# Mutations in a nanobody designed against 5-methylcytosine-specific restriction enzyme B

The target was 5-methylcytosine-specific restriction enzyme B from Bacillota, or possibly one domain of it.

Target sequence: MTLTKEFDVWLVSSRNKRYGNTLSASSAYKYSRAINTISEDMIKIGLLERSLYTINSLHDLERGIERIKENEFFISKNSTGHNMYSVALEHYLNFLRDRGYN

Starting nanobody, numbered sequentially along the chain: DVQLVESGGGLVQPGGSLRLSCAASGRPVSSSTMGWFRQAPGKAREFVVAILLSGGTVDAVSLEGRFTISRDNAKNTVYLQINSLRPEDTAVYYCASKDPGALFVSLGAPDFAYWGQGTLVTVSS

A model of the two together, with the target as the first chain:
């Protein structure tokens, strides 16, 4: 099972309730796909080397996620998307923490 | 798990050109961002140019485009082409590699995990 699929499943599971409200399947899909969109955008502008789904280290993501959030292209897209992208990143961090990534 | 060996340094005249080589072993040069740094006597190691995982390149603006990086995947080698050499280009030049798992583009010396031993370039009249 790919990390994308595992995240999708986690978002709708009872374990997700520890970190927020219960999500519908459509909302879970929206957030799991948003990570791909963020990855593609940040690679194109030269901030990321590779997809956030290819993570080897939670510490890498934690150190760099603020660079994503401070980027003007991300801020604009996130605002237009009613914070969907920043929420997706927070869910992804929580997912990785719950899975015991270091 | 990667070893990097620079070669091609030497004495050159101002205005000349030089190509440095960085032979890699242990991993493909295409699997991570590769970069060139230099250290002049009495100065800090400074960024020169890098080739990203995407294939895009980034160079130090102060070097005015005189430094070009390229990658030959078949020979597992990275090159630095230096043109219009000036006396201030005198330095030890280092090849460096980022960890293959690195997610974020960052091109400071601390961001690179593996380093060669360096090759000396001397520019004199």
């Amino acid at each position: 099972m790919t990390l994308t699929k595992e995240f999708d499943v986690w978002l709708v599971s009872s374990r997700n309730k520890r970190y927020g409200n219960t999500l519908s399947a459509s909302s879970a899909y929206k957030y799991s796909r948003a990570i791909n969109t963020i990855s593609e955008d940040m690679i194109k502008i030269g901030l990321l080397e590779r997809s956030l789904y290819t993570i080897n280290s939670l510490h890498d993501l934690e150190r760099g996620i603020e660079r994503i959030k401070e980027n003007e292209f991300f801020i604009s897209k996130n605002s237009t998307g009613h914070n969907m992208y920043s929420v997706a990143l927070e869910h992804y961090l929580n997912f990785l923490r719950d899975r015991g990534y270091n | 798990d990667v070893q990097l060996v620079e070669s091609g340094g030497g004495l050159v005249q101002p205005g000349g050109s030089l190509r440095l080589s960085c032979a890699a072993s242990g991993r493909p040069v295409s699997s991570s961002t590769m970069g060139w740094f230099r250290q002049a006597p009495g100065k800090a190691r400074e960024f020169v140019v890098a080739i990203l995982l995407s294939g895009g390149t980034v160079d130090a603006v102060s070097l005015e485009g005189r430094f070009t990086i390229s990658r030959d995947n078949a020979k597992n080698t990275v090159y630095l082409q230096i043109n219009s050499l000036r006396p201030e280009d005198t330095a030890v030049y280092y090849c460096a590699s980022k960890d293959p798992g690195a997610l974020f583009v960052s091109l400071g010396a601390p961001d690179f995990a593996y380093w060669g031993q360096g090759t000396l370039v001397t520019v004199s009249s």

All structures and binding effects described here were computed, not measured.

## 1. L53G, L103I and F104I

In the starting design, the first reference, binder L53 (CDR2) and L103 (CDR3) made backbone hydrogen bonds to target E49 and lay against R50, with L103 also reaching I55. Binder F104 rested on target L48, L61, G64 and I68.

The mutant's predicted grip on the target was far looser. It had no reliable pose, so the loss could not be traced to any one mutation.

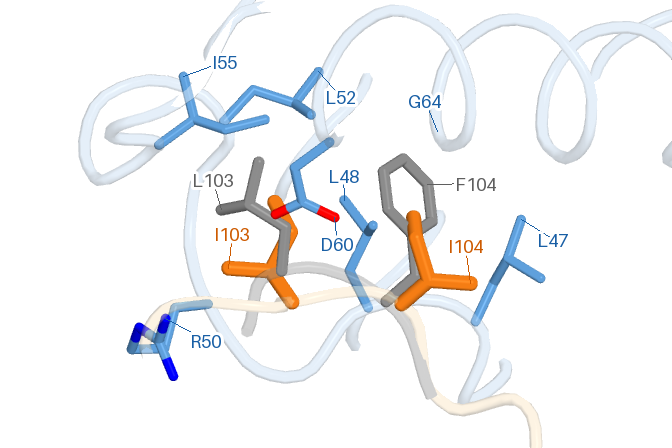
L103I and F104I near target L48, R50, I55 and G64, with old side chains in gray, new ones in orange and target residues in blue. Here and below, any dashes link polar atoms that lie close in one sampled model; the discussion ignores those that don't recur across predictions.

## 2. F104L

Leucine replaced the binder's aromatic ring that contacted target L48, L61, G64 and I68.

The modelled interface bound about as well as before, and the reference was unchanged. L104 instead lay along target helix residues R63, G64 and R67, while binder V105 lost its backbone hydrogen bond to R67. Packing against the arginines' aliphatic stems may have offset the lost contacts.

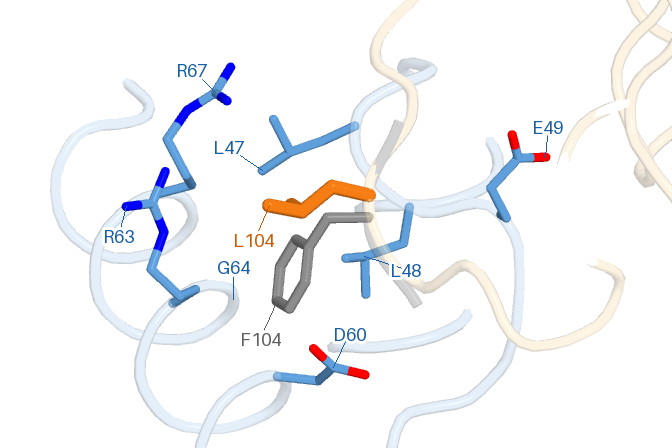
F104L with target L48, R63, G64 and R67.

## 3. T33A

This CDR1 mutation removed the hydroxyl through which binder T33 hydrogen-bonded to target E49.

For predicted binding, T33A was harmful. Alanine only grazed E49, and the salt bridge from binder K98 to E49 also disappeared. The threonine probably helped hold the glutamate in position for that charge pair.

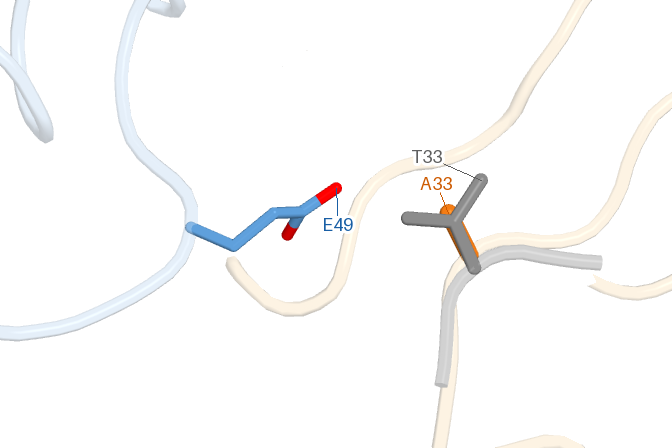
T33A beside target E49.

## 4. G56R, K98R and F104L

Binder G56 in CDR2 had no stable target contact, K98 in CDR3 formed the salt bridge with target E49, and F104 lay on L48, L61, G64 and I68.

The combination strengthened predicted binding and became the reference. R56 hydrogen-bonded to the backbone of target I45, R98 kept the salt bridge, and L104 contacted L47, R63, G64 and R67. Binder L103 lost its packing on R50, and V105 its bond to R67. Because F104L alone had been neutral, one or both arginines probably contributed.

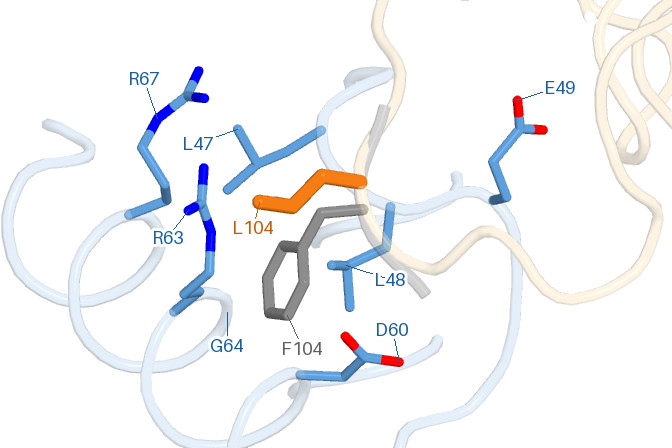
F104L with target L47, R63, G64 and R67.

## 5. R98N, G101D and V105Y

In CDR3, R98 paired with target E49 and G101 brushed R50. Binder V105 nestled against the target loop from G46 to E49, with a main-chain hydrogen bond to L47.

With these mutations, the binder was predicted to bind much less tightly, and its placement was uncertain. Removing the charge opposite E49 or crowding the loop with tyrosine could each have contributed.

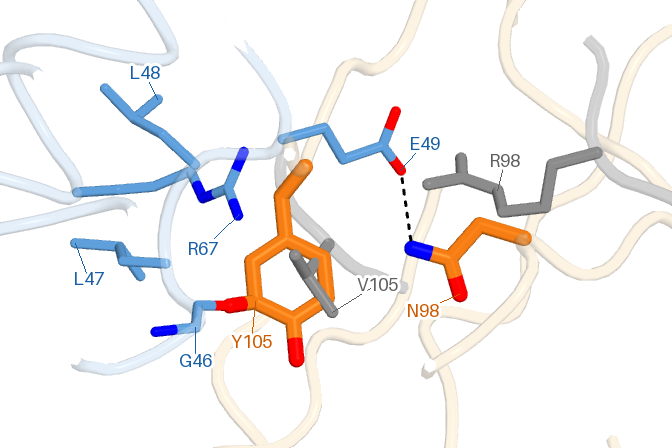
V105Y and R98N with target G46 to E49 and R67.

## 6. L53W, G101S and V105D

Binder L53 contacted target E49 and R50, G101 sat at the edge of R50, and V105 covered G46 to E49.

Following these changes, the binder was expected to bind far more weakly. No dependable complex emerged. Aspartate would have put a negative charge by the target's loop leucines and E49, a plausible but unisolated cause.

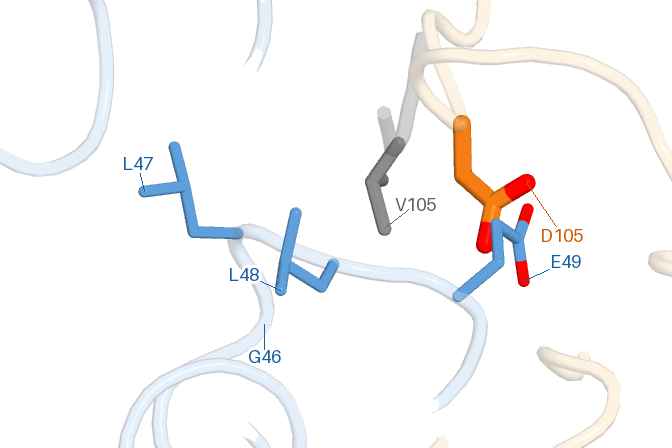
V105D overlaid on the reference pose, with target G46 to E49.

## 7. T33M, A102D and L104I

Binder T33 hydrogen-bonded to target E49, the backbone of A102 bonded to R50, and L104 lay on L47, R63, G64 and R67.

The mutant's computed grip was much looser, with no trustworthy pose. Methionine, like the earlier alanine, lacked the hydroxyl for E49, although the other mutations may also have mattered.

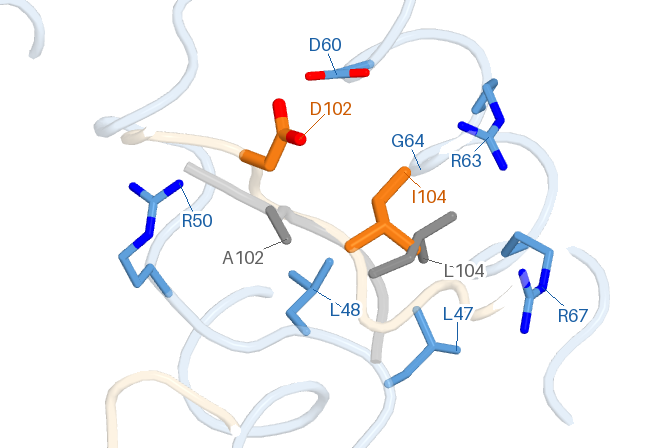
L104I and A102D with target L47, R50, R63, G64 and R67.

## 8. G101S

Serine replaced the binder's CDR3 glycine, which had only marginal contact with target R50.

The interface was predicted to bind better, and this mutant became the reference. S101 lightly touched target R50 and N56, too little to explain the gain. Serine may have restrained the loop, being less flexible than glycine. Its presence in mutant 6 suggested that the loss there came from the accompanying mutations.

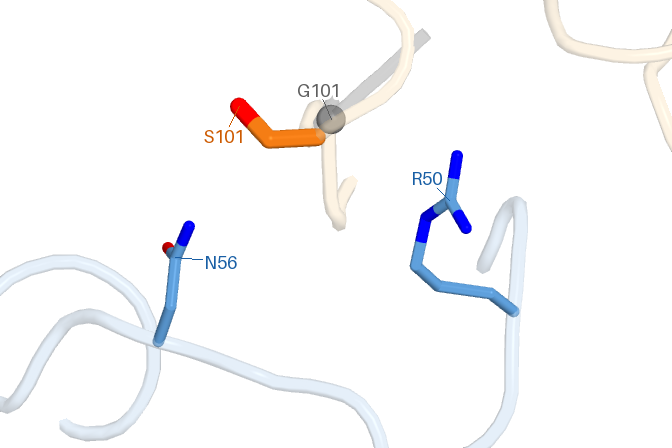
G101S with target R50 and N56.

## 9. L53M

Binder L53 leaned on target R50 and hydrogen-bonded to E49 through its backbone.

For modelled binding, L53M was essentially inconsequential, and the reference was retained. Methionine only skimmed both residues. The contacts did not explain the neutral result, though the two side chains are similar in size and hydrophobicity.

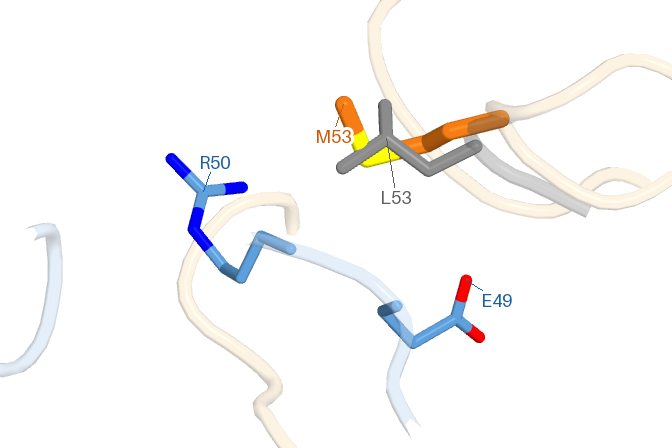
L53M with target E49 and R50.

## 10. L52Y, S54M and L103S

In CDR2, binder L52 and S54 made faint contact with target E49 and I43, respectively. Binder L103 now sat among target L48, L52, I55 and D60, retaining its main-chain bond to E49.

These mutations greatly weakened predicted binding and left the pose unresolved. A small polar serine would probably have left the largely hydrophobic site around L103 unfilled, but the CDR2 changes could not be excluded as causes.

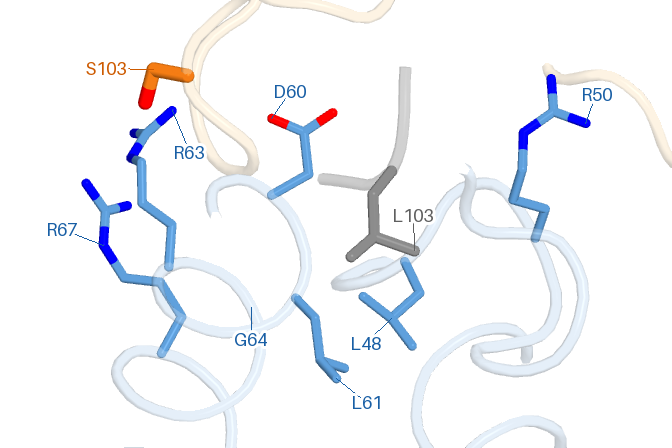
L103S overlaid on the reference pose, with target L48, R50, D60 and L61.

## 11. R98Y, S101K and L104M

Binder R98 supplied the salt bridge to target E49, S101 grazed R50 and N56, and L104 rested on R63, G64 and R67.

With these changes, the modelled binder appeared to bind less tightly. Y98 merely packed against E49, K101 brushed R50, and M104 contacted L47, L48, G64 and R67. Binder L53 moved from E49 and R50 to target I43, S54 met K44, and T33 gained a backbone bond to E49. These gains apparently failed to offset the losses, which included the salt bridge.

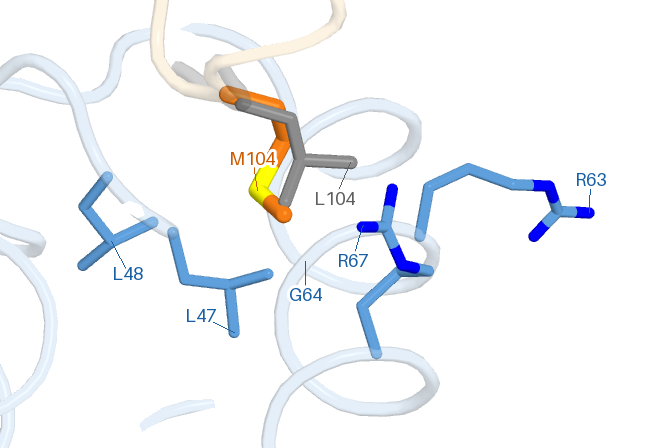
L104M with target L47, L48, G64 and R67.

## 12. L53H, L103S and V105L

Binder L53 lay against target R50, L103 against L48, L52, I55 and D60, and V105 against G46 to E49.

Following these mutations, the binder was predicted to bind much more weakly and could not be placed with confidence. Three hydrophobic contacts had changed together, so their effects were inseparable.

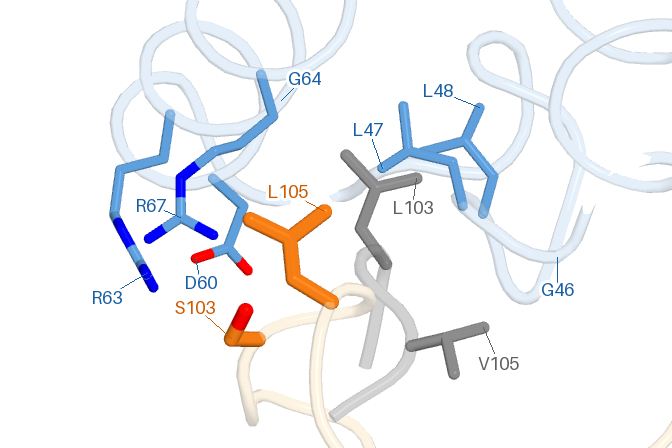
V105L and L103S overlaid on the reference pose, with target G46, L47, L48 and D60.

## 13. L53R, P100G and L103F

Binder L53 packed against target R50, the backbone of P100 hydrogen-bonded to that same arginine, and L103 occupied the site by target L48, L52 and I55.

The mutant's expected grip was far looser, and its binding mode was undetermined. Possible causes included repulsion between binder R53 and target R50, a floppier CDR3 without proline, and the bulk of phenylalanine.

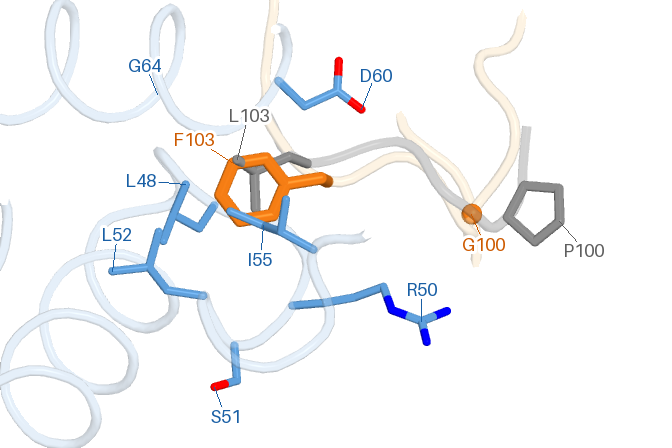
L103F and P100G with target L48, R50, L52 and I55.

## 14. V105H

Histidine replaced the binder valine that fitted against target G46 to E49 and made a main-chain bond to L47.

The computed interface bound far worse, with no credible pose. This single mutation showed how sensitive the position was. A larger, polar ring probably could not sit so close to the target backbone, consistent with the losses in mutants carrying tyrosine or aspartate here.

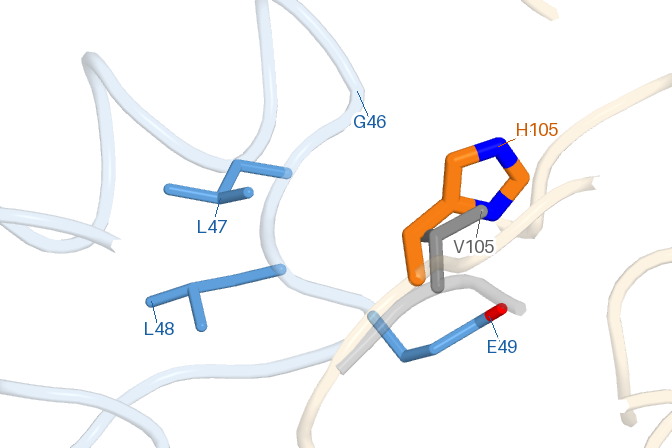
V105H with target G46 to E49.

## 15. S31D, S32A and S106E

Binder S31 in CDR1 just reached target R50. Neither its neighbor S32 nor S106 in CDR3 had a persistent target contact.

For predicted binding, the set was beneficial, and it became the reference. E106 formed salt bridges with target R63 and R67, while D31 still only grazed R50 and A32 stayed clear of the target. Pairing an acid with the helix's arginines was the likeliest source of the gain, although S106E was not tested alone.

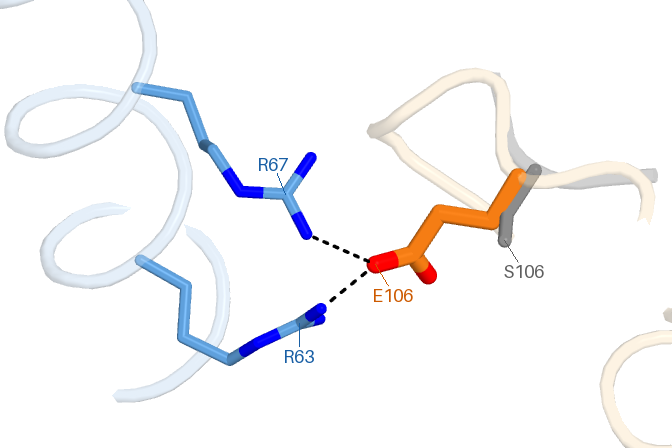
S106E with target R63 and R67.

## 16. D31E, L53N and L103Y

Binder D31 brushed target R50, and L53 packed on E49 and R50 with a backbone bond to E49. Binder L103 contacted target L48, L52 and I55.

These mutations sharply weakened modelled binding. E31 lost contact, and N53 kept the backbone bond but not the packing. Y103 left target L52, retained L48, I55 and its bond to E49, and hydrogen-bonded to the backbone of D60, L61 and G64. The added bonds did not rescue the mutant, perhaps because burying a hydroxyl was costly or the lost packing mattered more.

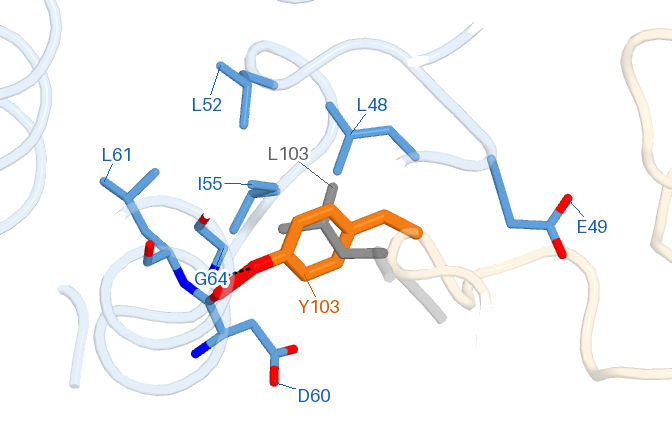
L103Y with target L48, L52, I55, D60, L61 and G64.

## 17. L53R, R98N and L104Q

Binder L53 contacted target E49 and R50, R98 formed the salt bridge with E49, and L104 lay along R63, G64 and R67.

With these changes, the binder appeared to bind far less tightly in the prediction. R53 brought a positive charge close to target R50, and N98 offered E49 only a neutral hydrogen bond. Q104 preserved the helix packing and added a bond to R67, while binder R56 lost a bond to the K44 backbone. The poorer charge matching probably outweighed glutamine's new bond.

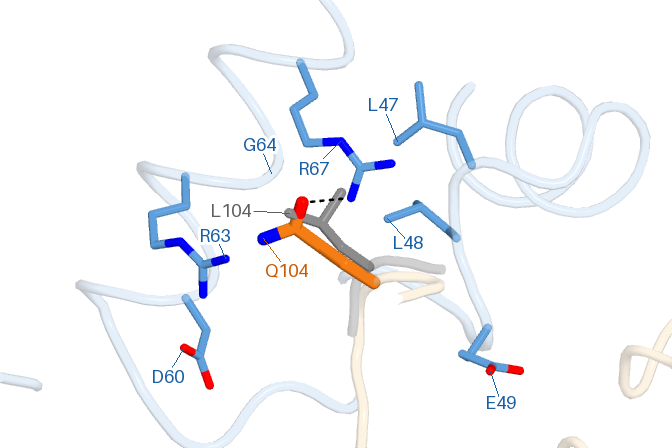
L104Q with target R63, G64 and R67.

## 18. V105L

This mutation lengthened the binder's hydrophobic side chain that lay against target G46, L47, L48 and E49.

Following V105L, the binder was expected to bind more weakly. Leucine kept the main-chain bond to L47 but packed only on G46 and E49, and binder L53 lost its bond to E49 and its packing on R50. The loss was milder than with histidine, suggesting that both hydrophobicity and valine's compact shape mattered.

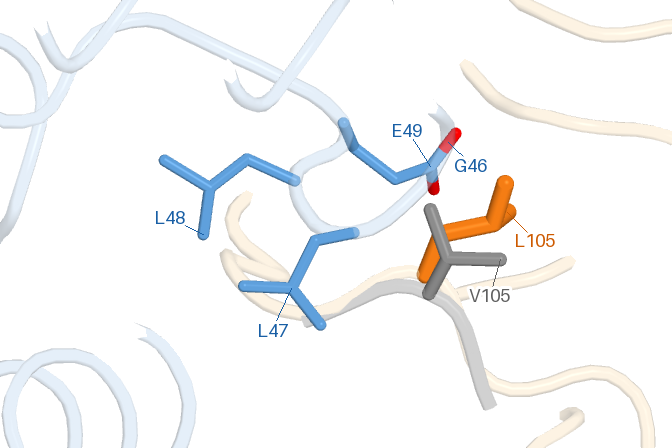
V105L with target G46 to E49.

## 19. D31L, R56Y and E106P

Binder D31 lay at the margin of target R50. Binder R56 hydrogen-bonded to the backbone of K44 and I45 and packed on I45 and G46, while E106 paired with R63 and R67.

The mutant's predicted grip was much looser, and no convincing pose was found. Proline could not form E106's salt bridges, and tyrosine was unlikely to reproduce R56's bonds, but neither effect was isolated.

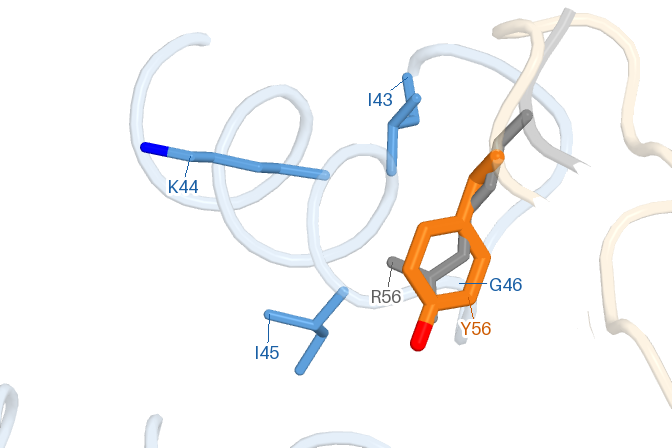
R56Y with target I43, K44, I45 and G46.

## Final design and the target's preferences

The best design was mutant 15, which carried S31D, S32A, G56R, K98R, G101S, F104L and S106E. It had a confidently modelled interface and was predicted to bind far better than the starting nanobody.

Final sequence: DVQLVESGGGLVQPGGSLRLSCAASGRPVSDATMGWFRQAPGKAREFVVAILLSGRTVDAVSLEGRFTISRDNAKNTVYLQINSLRPEDTAVYYCASRDPSALLVELGAPDFAYWGQGTLVTVSS

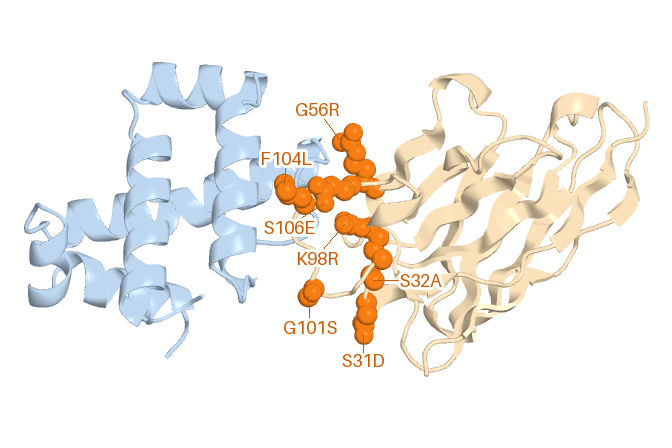
The final complex, with the target in pale blue, the binder in pale orange and side chains that differ from the start as orange spheres.

The predictions favored a binder that gripped the target's G46 to R50 loop through backbone hydrogen bonds from positions 53, 100, 102, 103 and 105, supported by close hydrophobic packing. Valine was preferred at 105, and every mutant that replaced L103 lost ground, though always alongside other changes. Position 104 accepted leucine or phenylalanine, and 53 leucine or methionine. Serine was better than glycine at 101.

Around this core, the predictions favored complementary polar groups: the T33 hydroxyl and a positive residue at 98 for target E49, arginine at 56 for the K44 and I45 backbone, and glutamate at 106 for R63 and R67. They argued against enlarging V105 or removing the T33 hydroxyl and, on the weaker evidence of combined mutations, against a neutral residue at 98, a positive charge at 53 beside target R50, or polar or aromatic residues at 103.